Client: The target is UPF0235 protein Pan54_28360: MGRLHLKVVPSSSRDQIVGWLGEALKIKVKAPPEKGKANASVIELIATKLNIPRESMSLISGETSPVKVIEIQGVDNPQLKQRVEDALNSI

The starting antibody Fv, numbered sequentially along each chain, is: VH: EVQLLESGGGLVQPGGSLRLSCAASGFSISSSYMSWVRQAPGKGLEWVSSIDGKTGPTYYADSVKGRFTISRDNSKNTLYLQMNSLRAEDTAVYYCARSDFLFKKKKKGSEVWGQGTTVTVSS VL: QAVLTQPASLSASPGASASLTCTLRSGINVGEYLIYWYQQKPGSPPQYLLRYRSDSNKQQGSGVPSRFSGSKDASANAGILLISGLQSEDEADYYCMILNGTARVFGGGTKLTVL

Computed backbone of the complex, before any changes:
């Protein structure tokens, strides 16, 4: 099970995986921060860009914070890092 | 009330084709994670395929990859499984199911299953 | 080697407890998975019972009695379904499942008999 550490910027002009900020992955989403809307958009963007089933992802930290941790079933940390690097290189 | 109703099962010869349907009510499949799971007579559960109704990705078990296609028609709120090049080992009851999402913190969840439709592949 | 292994059968008396195990193969660790549990009665579809990651990350299925609970035995590399206060209607097949990559992976199932 892999863990993806995120820094999320809500209410952005587009949904985007920006790149690494230290050990965190910087994510922009158009959705506002209220009522879990940004969280849903982050999950959808990661699922789409990293080819990870939404049902396998849990938000384990930062439900109301821009600093978040997502836990992903069936993908280890090396595989997860590789998927992030592949997604960033194809931009 | 949330319900799923499978149909389209039947008797088919090896190498034949069949399309299963799963009519959904009480929720929208366009925002749901949907799966097909089968159970051979007297055997356990085997996952077949899934589709993320909102984002579009499809997933398949290795045993059916290249032969089966999961799809949906959002206007009919219906999930499909197109089964081609059928084999005797595809004989099973086929269930459709809707998953609950992990990122929504609900105290109690509901994963919904249909009643199943029977596919028999026999000479 | 099967990814998930369940004993084929288990018997227990009414009013007692049954502990159903779901053992992960070597090379994968139960601590890293959410364990899903399903009940299936003859002639019926499976019903979702619960899922268990940890005591702080678990979910009971809607309408599922609290006498059904999940846990893990890390030393056995196993998920556990505990059924306390067994009733005759608990006689059923029980399946565990994990999400592994893009796949749902089921155990072989345990037939629980209540004698």
């Amino acid at each position: 099970m892999g863990r993806l550490h995120l820094k999320v910027v809500p209410s952005s002009s587009r949904d985007q995986i920006v790149g690494w900020l230290g050990e965190a992955l910087k994510i922009k989403v158009k959705a506002p921060p209220e009522k879990g809307k940004a969280n849903a958009s982050v999950i959808e963007l990661i699922a789409t860009k990293l080819n990870i089933p939404r049902e396998s992802m849990s938000l384990i930290s930062g439900e109301t914070s821009p600093v978040k941790v997502i836990e992903i079933q069936g993908v280890d940390n090396p595989q997860l890092k590789q998927r992030v690097e592949d997604a960033l290189n194809s931009i | 009330e949330v319900q799923l109703l499978e149909s389209g099962g039947g008797l088919v010869q090896p190498g034949g084709s069949l399309r299963l349907s799963c009519a959904a009510s009480g929720f929208s499949i366009s925002s749901s994670y949907m799966s097909w799971v089968r159970q051979a007579p007297g055997k356990g559960l085997e996952w077949v395929s899934s589709i993320d109704g909102k984002t579009g990705p499809t997933y398949y078990a290795d045993s059916v990859k290249g032969r089966f296609t999961i799809s949906r028609d959002n206007s009919k709120n219906t999930l499909y499984l197109q089964m081609n090049s059928l084999r005797a080992e595809d004989t099973a009851v086929y269930y459709c199911a809707r998953s609950d999402f992990l990122f929504k913190k609900k105290k109690k969840g509901s994963e919904v299953w249909g009643q199943g439709t029977t596919v028999t592949v026999s000479s | 080697q099967a990814v998930l292994t369940q004993p084929a059968s288990l018997s227990a008396s009414p009013g007692a407890s049954a502990s159903l195990t779901c053992t992960l193969r070597s090379g994968i660790n139960v601590g890293e998975y959410l364990i899903y549990w399903y009940q299936q009665k003859p002639g019926s579809p499976p019903q979702y019972l619960l899922r268990y990651r940890s005591d702080s990350n678990k979910q009971q299925g809607s309408g599922v009695p609290s006498r059904f609970s999940g846990s893990k035995d890390a030393s056995a590399n196993a998920g556990i379904l505990l059924i306390s206060g067994l009733q005759s209607e608990d006689e059923a097949d029980y399946y565990c499942m994990i999400l592994n990559g893009t796949a749902r992976v089921f155990g072989g199932g345990t037939k629980l008999t209540v004698l």

Consultant: Every structure and outcome here is a computed prediction, with no laboratory measurement behind it.

Client: What does VH D52E do?

Consultant: The starting design has no reliable pose, so VH D52 has no assignable contacts. The mutant scores below it. Its pose is also uncertain, leaving the drop unexplained.

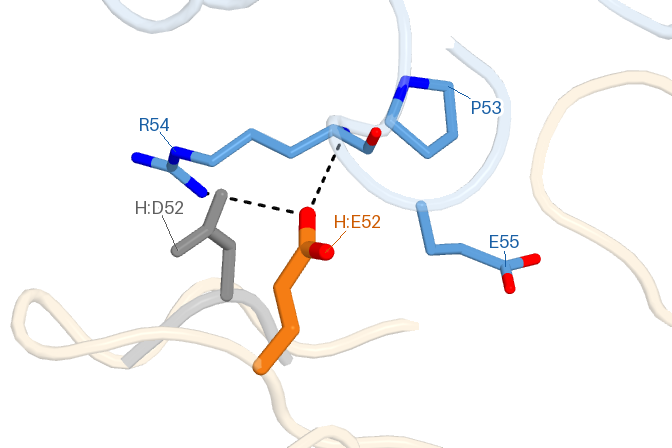
VH D52E is shown near target P53, R54 and E55, with the old side chain gray, the new one orange and the target blue. In every panel, a dashed line is a polar contact in that particular model; the text goes by what most predictions agree on, which may be fewer bonds.

Client: And VH F103Y, in CDR-H3, where the contacts are likewise unknown?

Consultant: Predicted binding is greatly improved, and this becomes the parent sequence. A defined pose emerges, with the tyrosine against the target's helical A40 and I43 and hydrogen bonded to its R54. The added hydroxyl probably anchors the ring there.

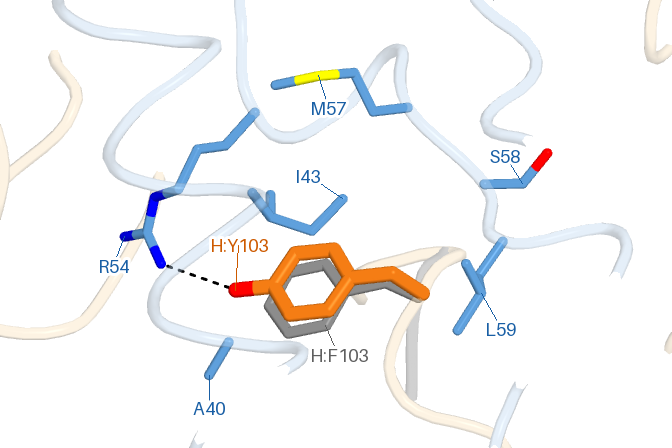
VH F103Y is shown with target A40, I43 and R54.

Client: What about VL L34F, in CDR-L1?

Consultant: The leucine touches target Q73 and shares a backbone hydrogen bond with it. This edit is expected to reduce affinity. Phenylalanine touches target M1 and Q73 without that bond. VH Y103 gains a backbone bond to target L59, but several VH contacts with target P53, R54 and E55 disappear, suggesting that the ring shifts the fit.

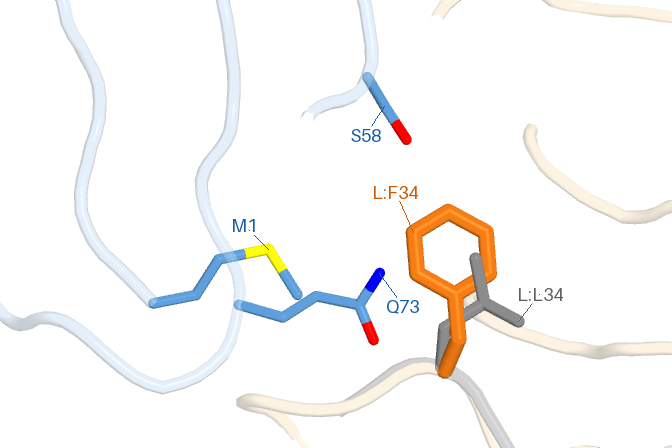
VL L34F is shown with target M1, S58 and Q73.

Client: How does VH Y103L fare, replacing the tyrosine on target A40, I43 and R54?

Consultant: It is a far poorer predicted binder, with no dependable pose. Leucine lacks both ring and hydroxyl, so hydrophobicity alone seems insufficient.

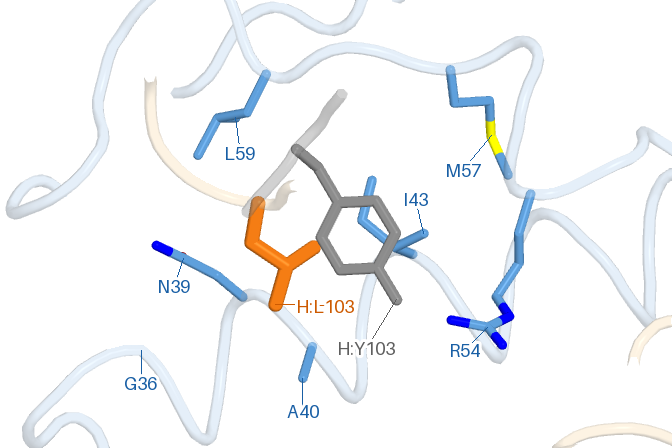
VH Y103L is shown with target A40, I43 and R54.

Client: Suppose VH F101Q, VL L99Y and VL R104Y come together?

Consultant: VH F101 rests on target R54 and E55. In CDR-L3, VL L99 touches target E55, S56 and Q73, while VL R104 forms a salt bridge with that E55. Predicted binding is sharply reduced. The pose becomes uncertain, perhaps because all three edits disturb the glutamate's surroundings.

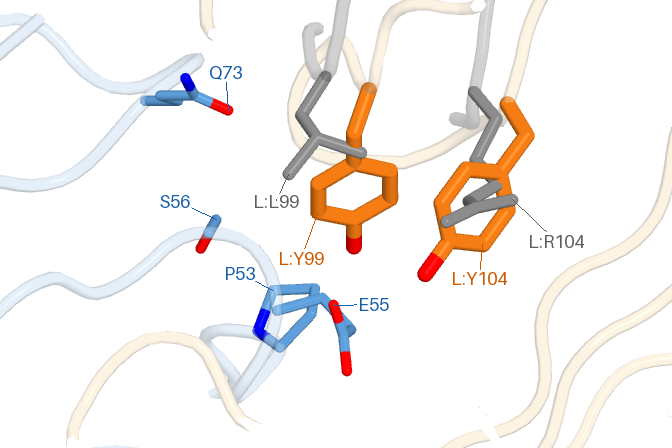
VL L99Y and R104Y are shown with target E55, S56 and Q73.

Client: And VH F101L with VL L34F and VL R53K?

Consultant: VH F101 lies against target R54 and E55, and VL L34 against target Q73. VL R53, in CDR-L2, touches target M1 and pairs with target E71, near the like-charged target R3. The mutant scores above the parent sequence, and all three edits carry forward.

VH L101 keeps the same partners, and VL F34 now retains the backbone bond. VL K53 keeps the salt bridge and the like-charged neighbor but leaves target M1. VH packing around target R54 and E55 increases, which may help. VL L34F is unfavorable alone, so context appears to matter, and no single edit earns the credit.

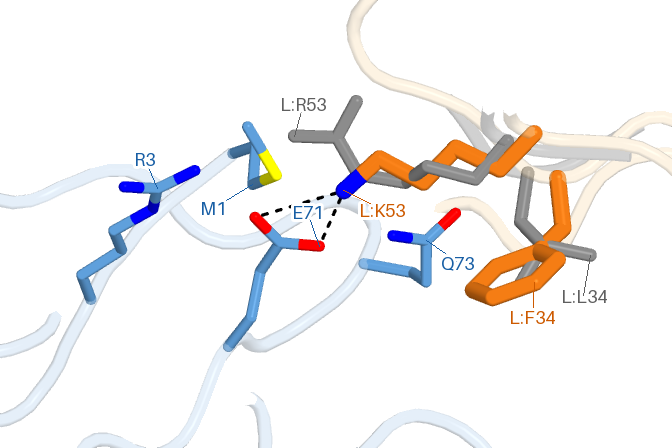
VL R53K and L34F are shown with target M1, R3, E71 and Q73.

Client: What happens with VH P57G and T58I, in CDR-H2?

Consultant: Neither original residue touches the target consistently. The pair is expected to enhance affinity and joins the parent sequence. The new residues make no lasting contact either. Elsewhere, VL G101 gains a backbone bond to target Q73 and VH Y103 shifts its packing from target R54 to A40, while CDR-H2 loses a salt bridge and packing with target E44. Altered loop shape could be responsible, but the contacts give no clear explanation.

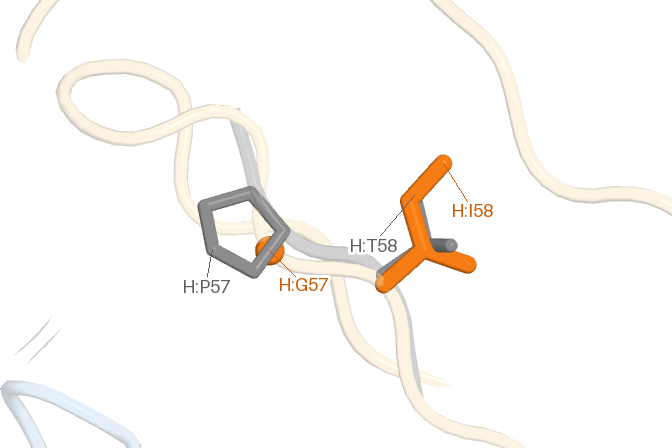
VH P57G and T58I are shown, with no target residue close enough to draw.

Client: How about VH L101Q, VH Y103V and VL R104K?

Consultant: VH L101 and VL R104 both meet target E55, and VH Y103 holds target A40, I43 and R54. The mutant scores far below the parent sequence and cannot be placed reliably. Losing the tyrosine is a plausible cause, though the other edits may contribute.

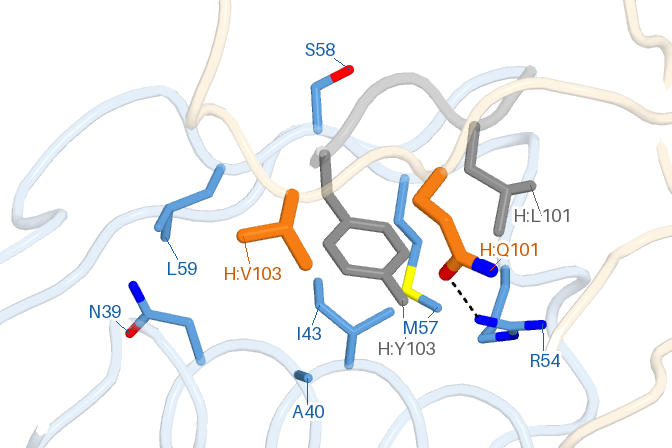
VH Y103V and L101Q are shown with target A40, I43 and R54.

Client: And VL R104Y alone, replacing the arginine paired with target E55?

Consultant: Predicted binding is greatly reduced. Tyrosine still touches that glutamate and hydrogen bonds to it, but the salt bridge is gone, and contacts around target Q73 rearrange. A neutral hydrogen bond apparently cannot replace the positive charge.

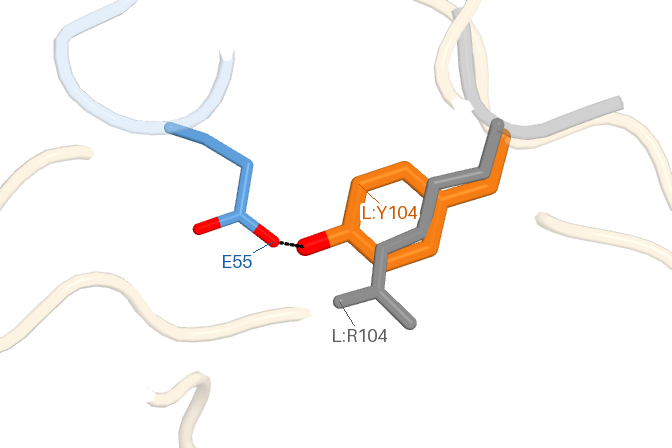
VL R104Y is shown with target E55.

Client: What of VH D100P, L101F and Y103H?

Consultant: VH D100 has no stable target partner, whereas the other two cover target A40, I43, R54 and E55. This is a much poorer predicted binder, lacking a settled pose. An earlier parent sequence accommodates VH F101, so suspicion falls more on proline constraining the loop or histidine replacing the tyrosine.

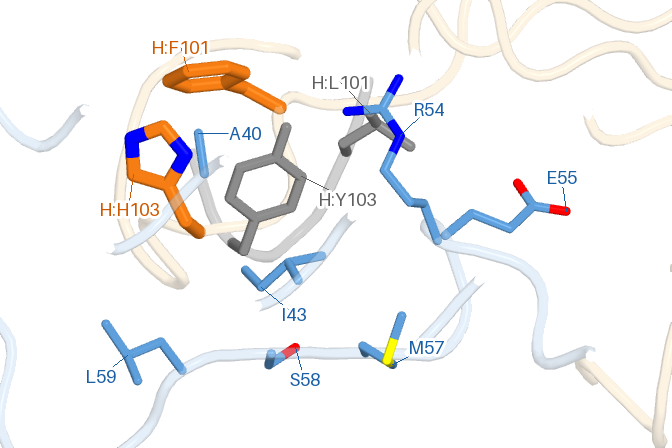
VH Y103H and L101F are shown with target A40, I43, R54 and E55.

Client: What do VH D52Y and VL F34W do together?

Consultant: VH D52, in CDR-H2, forms a salt bridge with target R54, and VL F34 has its backbone bond to target Q73. The edits are expected to reduce affinity severely. No clear pose remains; lost charge, added bulk or both could explain it.

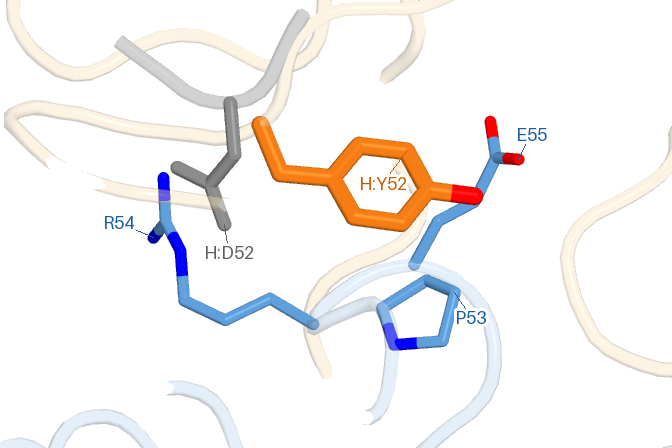
VH D52Y is laid onto the parent sequence's pose beside target P53, R54 and E55.

Client: And VL E32T, in CDR-L1?

Consultant: The glutamate touches target M1 and has a backbone hydrogen bond to target Q73. Predicted binding is essentially unchanged, and the parent sequence stays. Threonine preserves both contacts, suggesting that neither needs the charge.

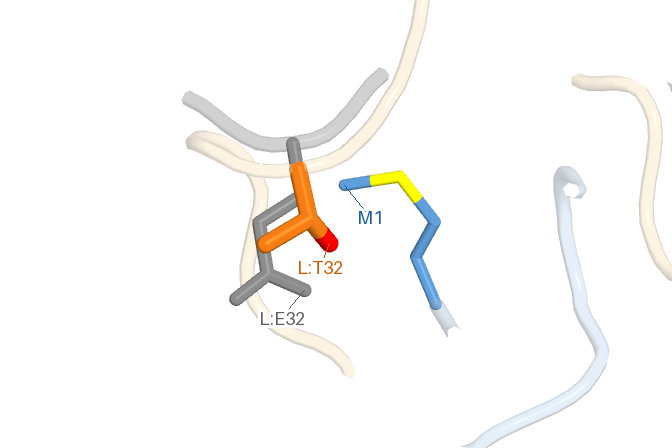
VL E32T is shown with target M1.

Client: How does VH Y59D compare?

Consultant: This CDR-H2 tyrosine lies against target P53. The mutant scores far lower, and its placement is uncertain. Aromatic rings pack well against proline, and a small, charged aspartate probably cannot supply that surface.

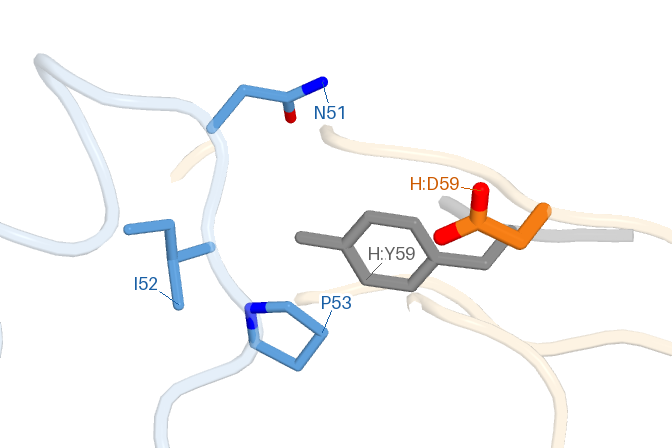
VH Y59D is shown with target N51, I52 and P53.

Client: What about VH S31D with VH D52Q?

Consultant: Both original residues engage target R54, the serine by a backbone hydrogen bond and the aspartate by its salt bridge. Predicted binding is much reduced, with no trustworthy pose. An acid at VH 31 does not seem to substitute for the one removed, though the two effects cannot be separated.

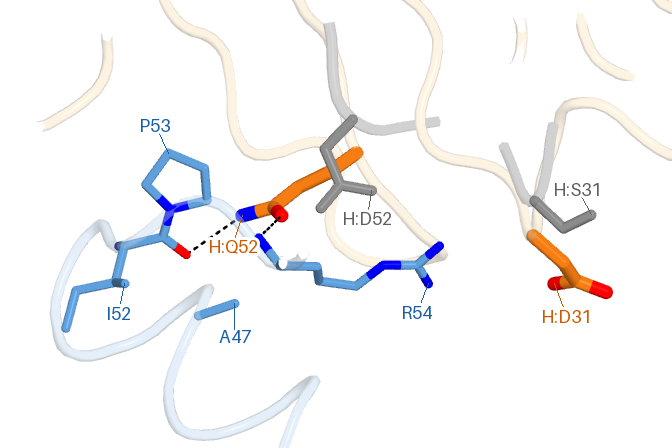
VH D52Q and S31D are shown with target A47, P53 and R54.

Client: And VH L101R with VL L99N?

Consultant: Both leucines flank target E55, with VH L101 also reaching target R54 and VL L99 target Q73. The result is a far poorer predicted binder whose pose is unresolved. Nonpolar packing is probably lost, and the new arginine may repel target R54.

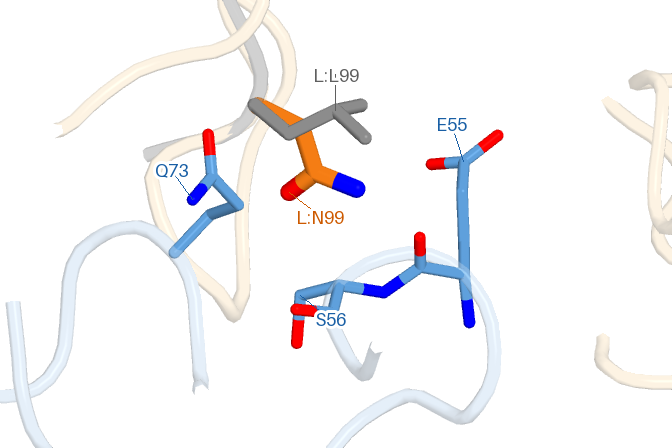
VL L99N is laid onto the parent sequence's pose beside target E55, S56 and Q73.

Client: What does VH S32F do, in CDR-H1?

Consultant: The serine only grazes target R54. The mutant scores far below the parent sequence. Phenylalanine finds no consistent partner, and the backbone bonds from VH S31 to target R54 and VL G101 to target Q73 vanish. Its bulk may displace the surrounding loops.

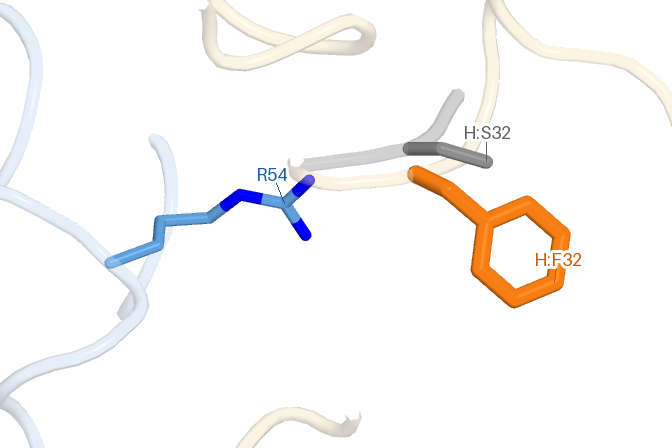
VH S32F is shown with target R54.

Client: How about VH S99T, VL Y33R and VL R104W?

Consultant: VH S99 hydrogen bonds to target E55, VL R104 pairs with the same glutamate, and VL Y33 rests on target G74. These edits are expected to reduce affinity greatly, and no firm pose survives. Losing the salt bridge may be enough, judging by VL R104Y, but the other edits could add to it.

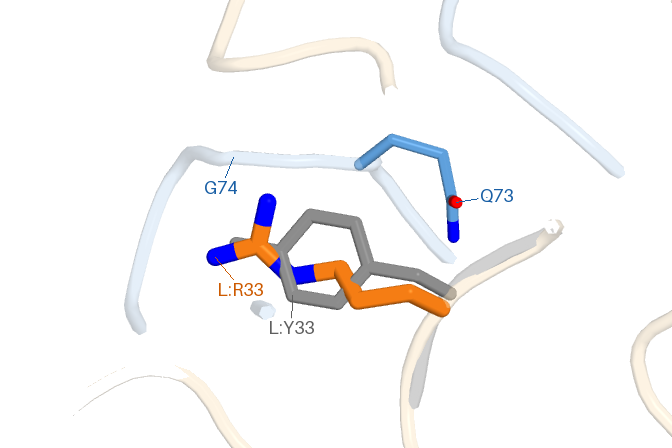
VL Y33R is laid onto the parent sequence's pose beside target Q73 and G74.

Client: Which design comes out best overall?

Consultant: The one carrying VH P57G, T58I, F101L and F103Y with VL L34F and R53K. It has a confidently modelled interface and is a far better predicted binder than the start: VH: EVQLLESGGGLVQPGGSLRLSCAASGFSISSSYMSWVRQAPGKGLEWVSSIDGKTGGIYYADSVKGRFTISRDNSKNTLYLQMNSLRAEDTAVYYCARSDLLYKKKKKGSEVWGQGTTVTVSS VL: QAVLTQPASLSASPGASASLTCTLRSGINVGEYFIYWYQQKPGSPPQYLLRYKSDSNKQQGSGVPSRFSGSKDASANAGILLISGLQSEDEADYYCMILNGTARVFGGGTKLTVL

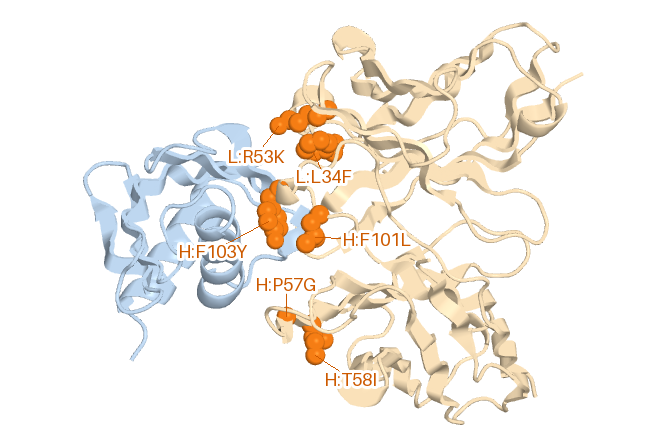
The final complex is shown with the target pale blue, the binder pale orange and side chains that differ from the start as orange spheres.

Client: So what does this target want from a binder?

Consultant: The predictions favor surrounding target P53, R54 and E55 with complementary chemistry: an aromatic at VH 59 for the proline, aspartate at VH 52 for the arginine, and arginine at VL 104 for the glutamate. Tyrosine at VH 103 gives the clearest gain, combining helix packing with a hydrogen bond. Leucines at VH 101 and VL 99, serine at VH 99 and a positive VL 53 facing target E71 also feature, although that evidence comes from combined edits. VL backbone bonds hold target Q73, and VL 32 tolerates losing its charge.

The predictions argue against bulk at VH 32, an acid at VH 59, replacing VH Y103, or removing the charged partners of target R54 and E55.